Designing a minibinder against a PadR family regulator

The starting design is a helical minibinder of 92 residues that lays its second helix across a PadR family transcriptional regulator from Veillonellaceae, with support from its third helix. All structures and binding outcomes here are computed predictions, not laboratory measurements.

Starting design: SIEKFERKAERAERYLRELREKVARSDSYSAEEREDLLDNIDNELEYVKNLLYDVRKAKAATPEDTERRARLIARLARAIRELERLLDILRA

Target: MYLSVHDSDRKRAFTLASRHSLKGGTMQVQLKKGVMDMLVLALLTQSDRYGYEIVSTISEYIEISEGTIYPLFNRLKKEKYVETYLKESSTGPSRKYYHITADGRTAYNQMRQEWDEFSGVINILLKGVDYNEQK

Computed backbone of the complex, before any changes:
């Protein structure tokens, strides 16, 4: 199968791959890590949420390890992309809510742009390539 | 059953509280390392407590209720395994 890619698309893919591979091993590991950060921030752009709610929502679509998600929340808080507050409830336990900051929204927008660029390049490279789901 | 998971979670919670106190007073960690470890402990305890609360409040009046409760129990089992993994890491 011959794949044809525009020169600008190839340069973009090389730049993205190089940037993602600089910190922590394989491209697959980098992609998974960045996707989860982006998804958490995306949910928080819609509304404040508590940690259990975030995990529950993502888990409906993507299998995640609890040991993966909570270190992620800590990282986002340390980077000041989110803040936390306790919210009292008349019917249940107090819950720690996450709120996306202005810096967090900026980071989300950048992460989303990088994702759209990367996935766009991947879709170009895979265009017209068949795969078999027979087995 | 759920009582087995409740006992496991209670034991893990007690031990994590003791480890939390040791981490908080330890000079072996940098301030940044200590904050990260304490946050991880707090988050994992909060997650387990929310799961236990929801499992205890879950009703089984409809087939949908029963399925929801089963999913909560599965998540609780996984969360308890993660607590046990964290304990093993912190003990080392």
């Amino acid at each position: 199968m011959y794949l044809s890619v525009h020169d600008s698309d190839r340069k973009r893919a090389f730049t993205l791959a190089s940037r993602h591979s600089l910190k922590g091993g394989t491209m697959q590991v980098q992609l998974k890590k960045g996707v989860m950060d982006m998804l958490v921030l995306a949910l928080l752009t819609q509304s404040d949420r508590y940690g259990y709610e975030i995990v529950s929502t993502i888990s409906e679509y993507i299998e995640i390890s609890e040991g993966t998600i909570y270190p992620l929340f800590n990282r986002l808080k340390k980077e000041k992309y989110v803040e936390t507050y306790l919210k009292e409830s008349s019917t249940g336990p107090s819950r720690k809510y996450y709120h996306i900051t202005a810096d967090g929204r900026t980071a989300y927008n950048q992460m989303r742009q990088e994702w759209d660029e990367f996935s766009g390049v991947i879709n170009i490279l895979l265009k017209g390539v068949d795969y078999n789901e027979q087995k | 059953s759920i009582e087995k998971f409740e006992r496991k979670a209670e034991r893990a919670e007690r031990y994590l509280r003791e480890l939390r106190e040791k981490v908080a007073r330890s000079d072996s960690y940098s301030a940044e390392e200590r904050e990260d470890l304490l946050d991880n402990i707090d988050n994992e305890l909060e997650y387990v407590k929310n799961l236990l609360y929801d499992v205890r409040k879950a009703k089984a009046a409809t087939p949908e209720d029963t399925e929801r409760r089963a999913r909560l129990i599965a998540r609780l089992a996984r969360a308890i395994r993660e607590l046990e993994r964290l304990l093993d890491i912190l003990r080392a």

Along the binder's second helix, E32 and D36 form salt bridges with target K78, while N40 and N43 hydrogen-bond to target N74. Binder Y47 lies among target Y52, V55, E66 and Y70. Farther along, binder N50, L51 and D54 gather around target Y52, and binder Y53 meets the target loop from T91 to P93. From the third helix, R75 reaches target S56 and E82 touches target G67.

Each variant mutates the template, meaning the best binder so far, and is compared with it.

Q: What does N43K do in the second helix?

A: It brings a large predicted loss. Binder N43 rests on target Y70 and hydrogen-bonds to target N74 and K96, whereas the lysine variant cannot be placed reliably. A longer, positive side chain may be unwelcome beside target K96.

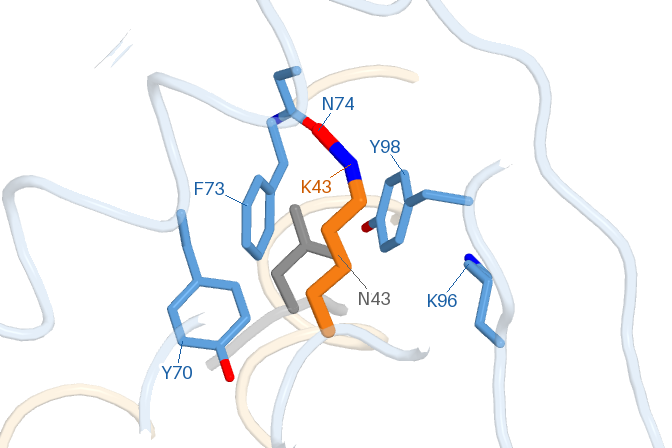
N43K, with the old side chain in gray, the new one in orange, and target Y70, F73, N74, K96 and Y98 in blue. Dashes in these pictures mark polar contacts in a single prediction; the discussion ignores those that don't recur across predictions.

Q: How does D54I fare, farther along that helix?

A: It is expected to hurt badly. Binder D54 touches target Y52 and hydrogen-bonds to it. Isoleucine's side chain cannot make that bond, a plausible cause, though the variant has no dependable pose to inspect.

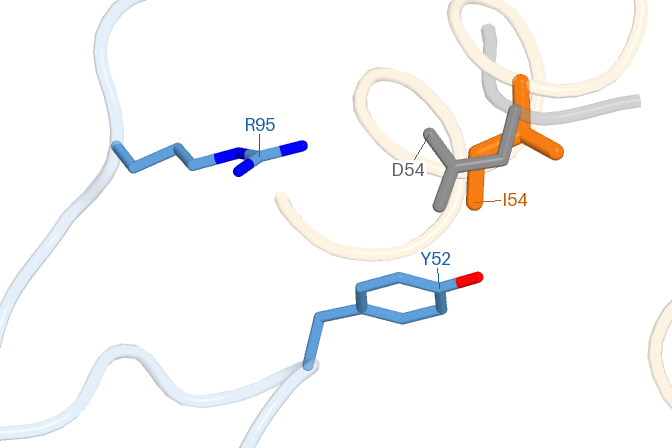
D54I laid onto the earlier design's pose, beside target Y52 and R95.

Q: What follows from Y47H, in the middle of the second helix?

A: This is a predicted gain, and the variant becomes the template. Histidine keeps tyrosine's contacts with target Y52, E66 and Y70 and its hydrogen bond to E66, gives up target V55, and adds a hydrogen bond to Y70. The pose shifts, with binder R75 gaining a salt bridge to target E66 and binder E82 leaving target G67. A compact ring that can both donate and accept hydrogen bonds seems to suit this partly polar site.

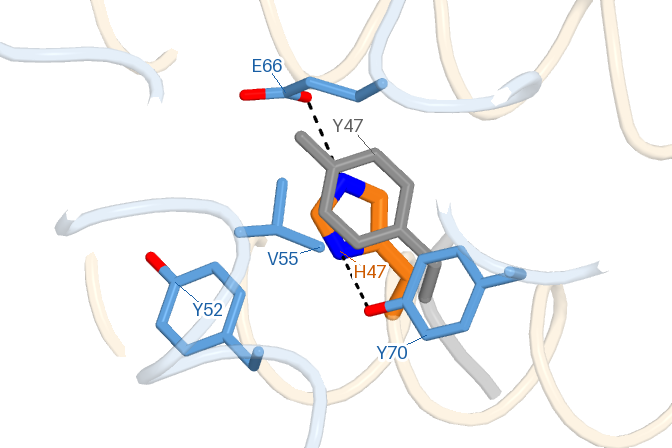
Y47H among target Y52, V55, E66 and Y70.

Q: What about H47N at the same position?

A: The mutation is predicted to destabilize the complex, so H47 stays. Asparagine still touches and hydrogen-bonds to target Y70 but loses target Y52 and E66. The binder shifts, returning its E82 to target G67. The small amide probably cannot span the site as the ring does.

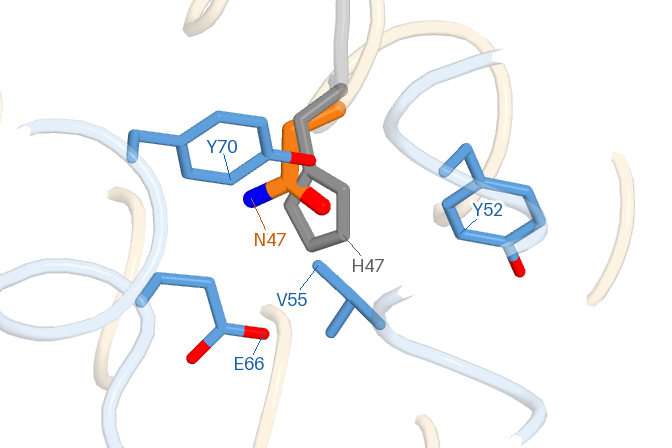
H47N with target Y52, V55, E66 and Y70.

Q: How does the template respond to N43L?

A: The predicted loss is large. Leucine still leans on target Y70 but gives up the hydrogen bond to target N74, and in the shifted pose binder N40 meets target P71. Nonpolar contact alone appears insufficient at this position.

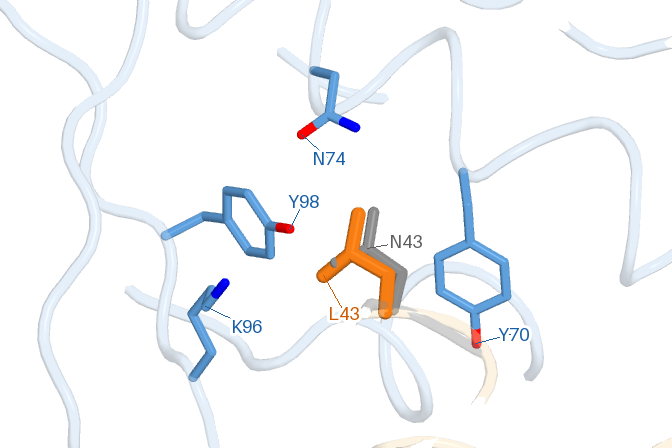
N43L near target Y70, N74, K96 and Y98, with the old binder laid onto the new pose.

Q: What does Y53W change, late in the second helix?

A: Predicted binding is about the same, and the template keeps Y53. Although the pose moves, tryptophan covers target T91, G92 and P93 as tyrosine does. This loop seems content with either aromatic face.

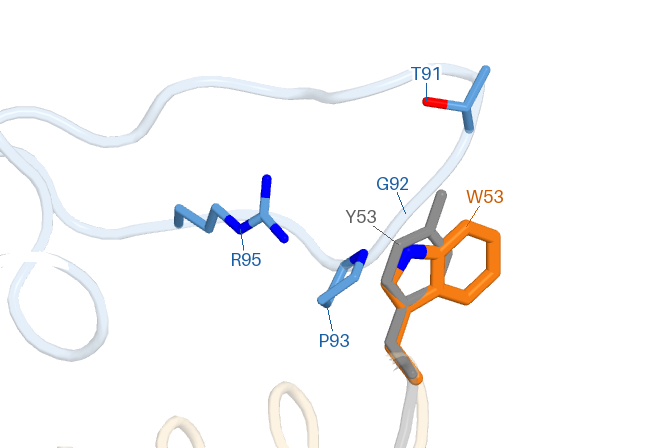
Y53W beside target T91, G92, P93 and R95.

Q: What comes of R11E+E44H, in the first and second helices?

A: Together they are predicted to stabilize the complex, and both enter the template. Binder position 11 has no lasting target contact before or after. Neither does E44, but H44 lies against target E66 and Y70 and hydrogen-bonds to the E66 backbone. As the pose shifts, binder H47 gains target V55 and binder R75 loses its salt bridge to target E66. Replacing an acid near that glutamate is an appealing explanation, but neither mutation is tested alone.

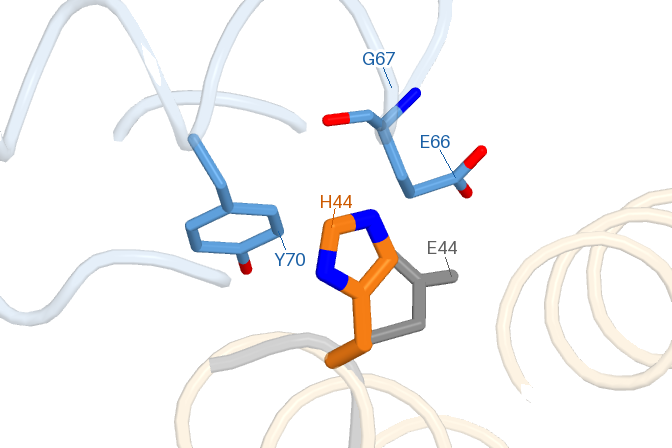
E44H with target E66, G67 and Y70.

Q: What is the effect of A79H in the third helix?

A: It is expected to hurt considerably. Alanine only grazes target E66, and histidine merely brushes target Y52, V55, S56 and E66. Far away, binder E32 loses its salt bridge to target K78. The added bulk may disturb how the binder sits, though such faint contacts leave the cause unclear.

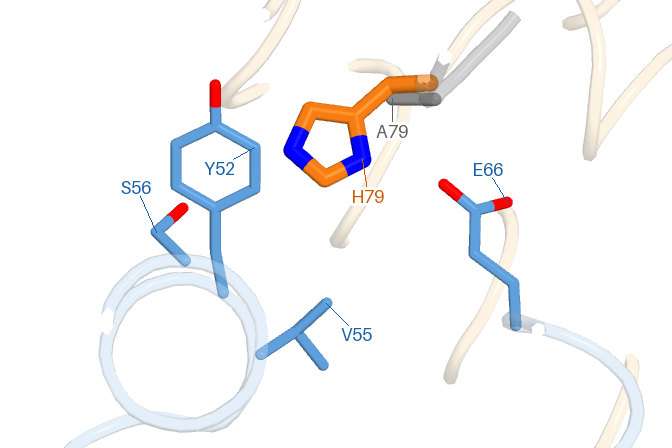
A79H near target Y52, V55, S56 and E66, with the old binder laid onto the new pose.

Q: How does H47Y, restoring the original residue, fare in this template?

A: It gives a large predicted loss. Tyrosine touches the same target residues, Y52, V55, E66 and Y70, and keeps the hydrogen bond to E66, but lacks the one to Y70. Binder H44 also loses its packing against target E66. This supports the idea that histidine's size and bonding pattern matter more than extra aromatic surface.

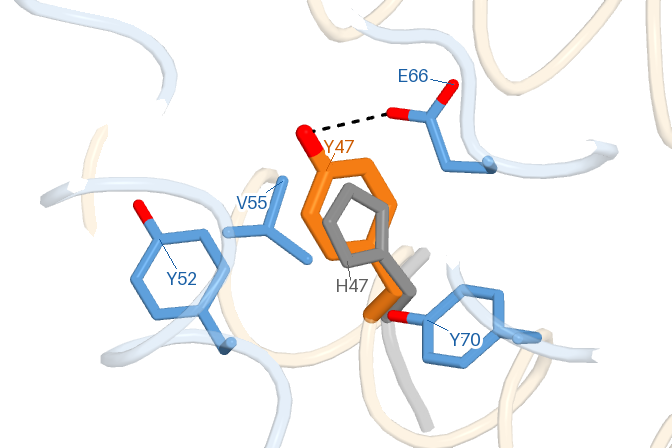
H47Y among target Y52, V55, E66 and Y70.

Q: What happens with D36R+N40V, early in the second helix?

A: The pair is predicted to destabilize the complex severely. Binder D36 has a salt bridge to target K78, and binder N40 skims target Y70, P71 and N74. Neither replacement holds a steady contact, and binder N43 loses its hydrogen bond to target N74. Reversing the charge opposite a lysine is a likely cost, but the valine's share cannot be separated.

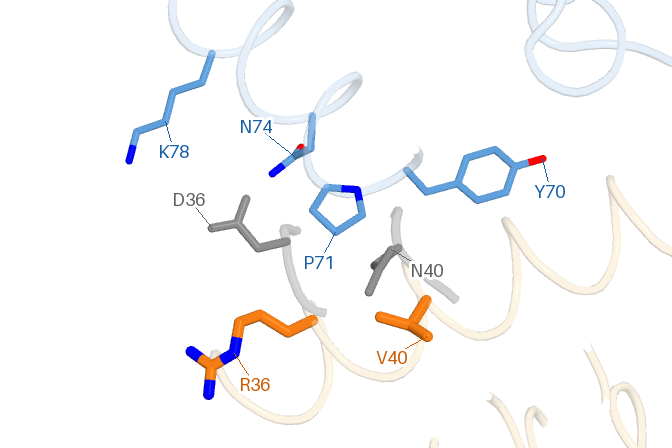
D36R+N40V with target Y70, P71, N74 and K78.

Q: What does L51A do in the second helix?

A: It is expected to help, and A51 joins the template. Alanine still touches target Y52, as leucine does. Binder N50 gains contact with target Y50, and binder R75 forms a salt bridge with target E60. Less favorably, binder E82 comes near the like charge of target E66, and binder N43 loses its hydrogen bond to target N74. The smaller side chain may let its neighbors settle better around target Y52.

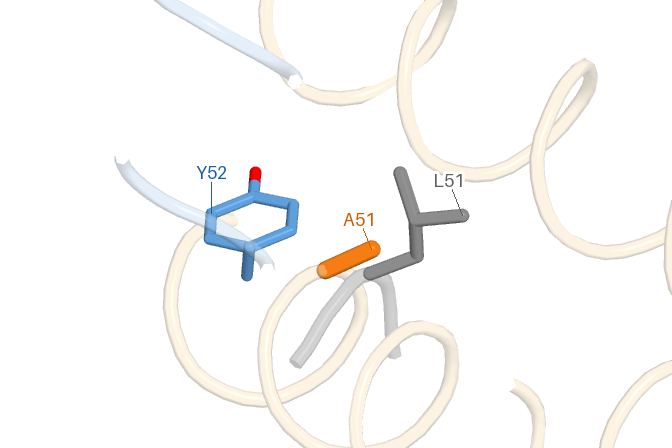
L51A beside target Y52.

Q: How does N50D+E82A turn out, across the second and third helices?

A: A large predicted loss results. Binder D50 replaces a hydrogen bond to target R95 with a salt bridge and keeps target Y52, but leaves target Y50. Binder A82 still touches target E66 without the charge conflict, but loses the hydrogen bond to the target G67 backbone. Binder E46 also slips off target R95, and binder H47 loses its hydrogen bond to target E66. These losses may outweigh the better charge pairing, though neither mutation can be singled out.

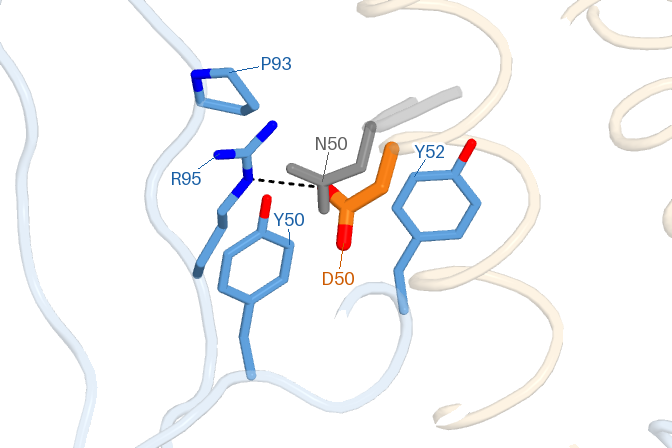
N50D with target Y50, Y52, P93 and R95.

Q: And H44N+D54M, both in the second helix?

A: This variant is expected to hurt binding greatly. In the template, H44 rests on target E66 and D54 hydrogen-bonds to target Y52. After the mutations, no trustworthy pose emerges. The result echoes D54I and fits a need for aspartate's hydrogen bond, but H44N may contribute too.

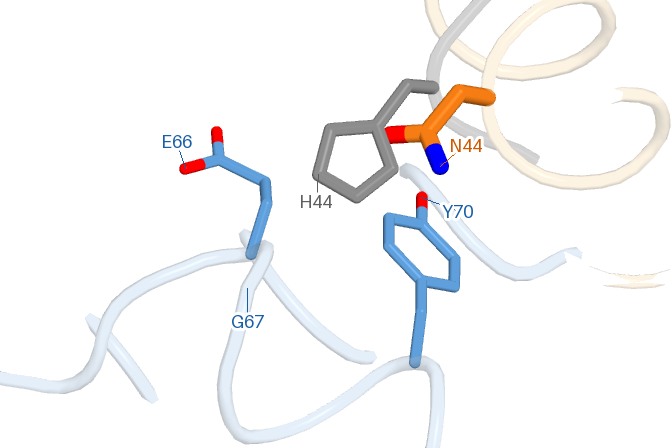
H44N laid onto the earlier design's pose, near target E66, G67 and Y70.

Q: What does N43D bring?

A: It is predicted to destabilize the complex markedly. Aspartate stays on target Y70 and turns the hydrogen bond with target K96 into a salt bridge. Binder K49 gains target P93, while binder N50 loses target Y50. These contacts do not readily explain so large a drop. Taken with lysine and leucine, the result suggests that this position prefers a neutral, polar side chain.

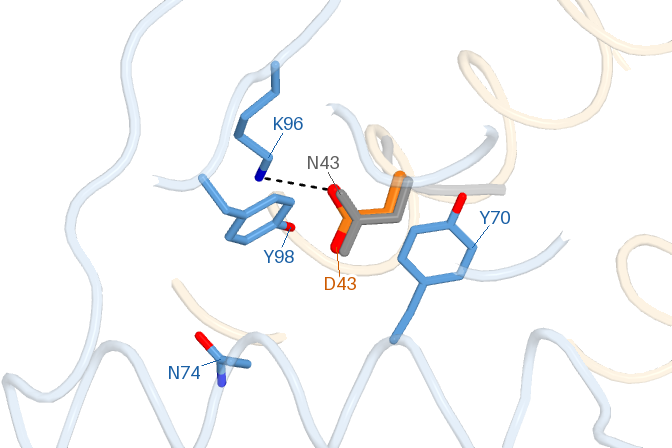
N43D with target Y70, N74, K96 and Y98.

Q: How does D39N, in the second helix, compare with the template?

A: It is a predicted loss. Both side chains only graze target N74, and the distant salt bridge from binder R75 to target E60 disappears. The local contacts offer no explanation, although negative charge may be useful near the target's lysines.

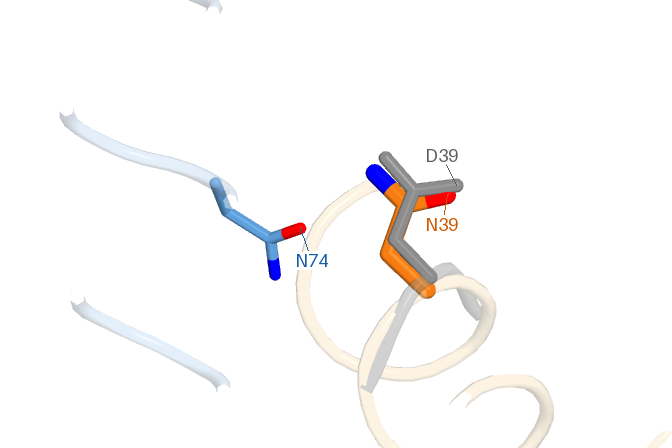
D39N beside target N74.

Q: And D39E at that position?

A: Predicted binding is essentially unchanged, so D39 stays. The longer glutamate lies against target N74 and forms salt bridges with target K77 and K96. Binder N43 regains its hydrogen bond to target N74, and binder R78 bonds to the target I64 backbone. The cost of ordering a flexible side chain and stripping its water may cancel these additions.

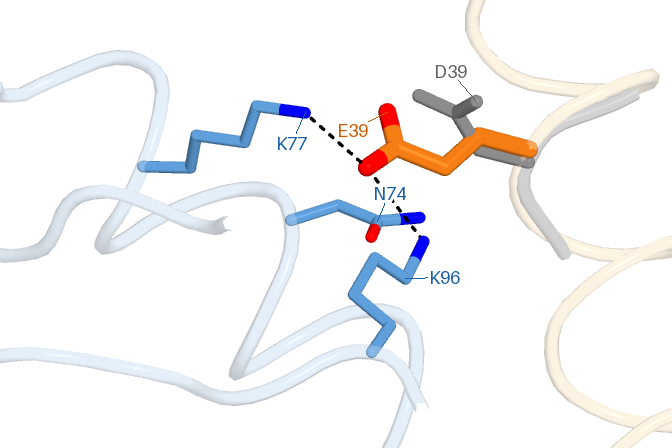
D39E with target N74, K77 and K96.

Q: What does E82N do in the third helix?

A: The predicted loss is steep. Binder E82 lies against target E66 despite their like charges and hydrogen-bonds to the target G67 backbone. Asparagine hydrogen-bonds to E66 instead, giving up both the packing and the backbone bond. Since the variant containing E82A also loses that bond, it may be worth more than relief from repulsion.

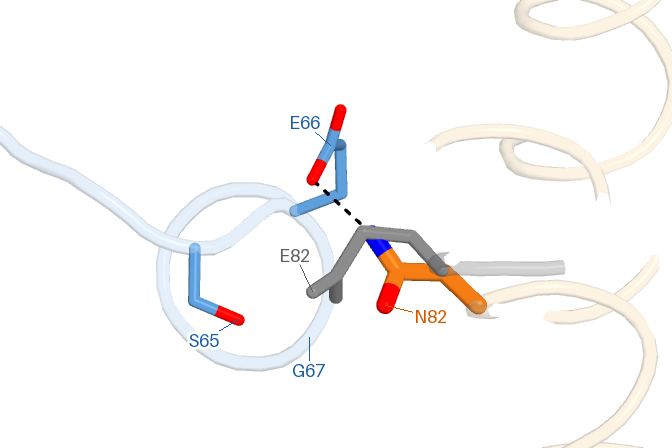
E82N near target S65, E66 and G67.

The best design carries R11E+E44H+Y47H+L51A. It shows a large predicted gain over the start, and its interface is modelled with confidence.

Final design: SIEKFERKAEEAERYLRELREKVARSDSYSAEEREDLLDNIDNHLEHVKNALYDVRKAKAATPEDTERRARLIARLARAIRELERLLDILRA

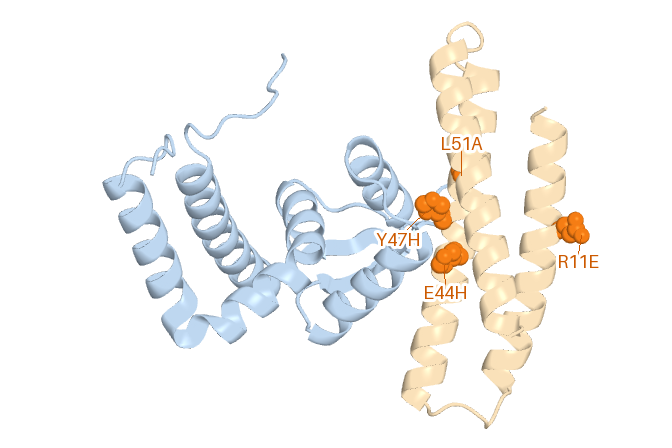
The whole final complex, with the target in pale blue, the binder in pale orange, and side chains that differ from the start as orange spheres.

For this target, the predictions favor a helix carrying compact, polar side chains over target Y52, E66 and Y70. At binder position 47 they prefer histidine, which hydrogen-bonds to target E66 and Y70, over tyrosine or asparagine. At 43 they prefer asparagine over lysine, leucine or aspartate. Histidine at 44 fits against target E66, though its predicted benefit is seen only together with R11E.

Around target Y52, the favored binder has a small alanine at 51, a hydrogen-bonding aspartate at 54 and, on less direct evidence, asparagine at 50. Either tyrosine or tryptophan serves at 53 against the target loop. Toward the edges, the binder keeps acids at 32 and 36 facing target K78, either acid at 39, arginine at 75 facing target E60, and glutamate at 82 reaching the target G67 backbone.

The predictions argue against nonpolar replacements at binder positions 43 and 54, histidine's bulk at 79, and probably a positive charge at 36. They also caution against judging a mutation by charge pairing alone, since adding a salt bridge or removing a repulsion can leave predicted binding unchanged or much weaker.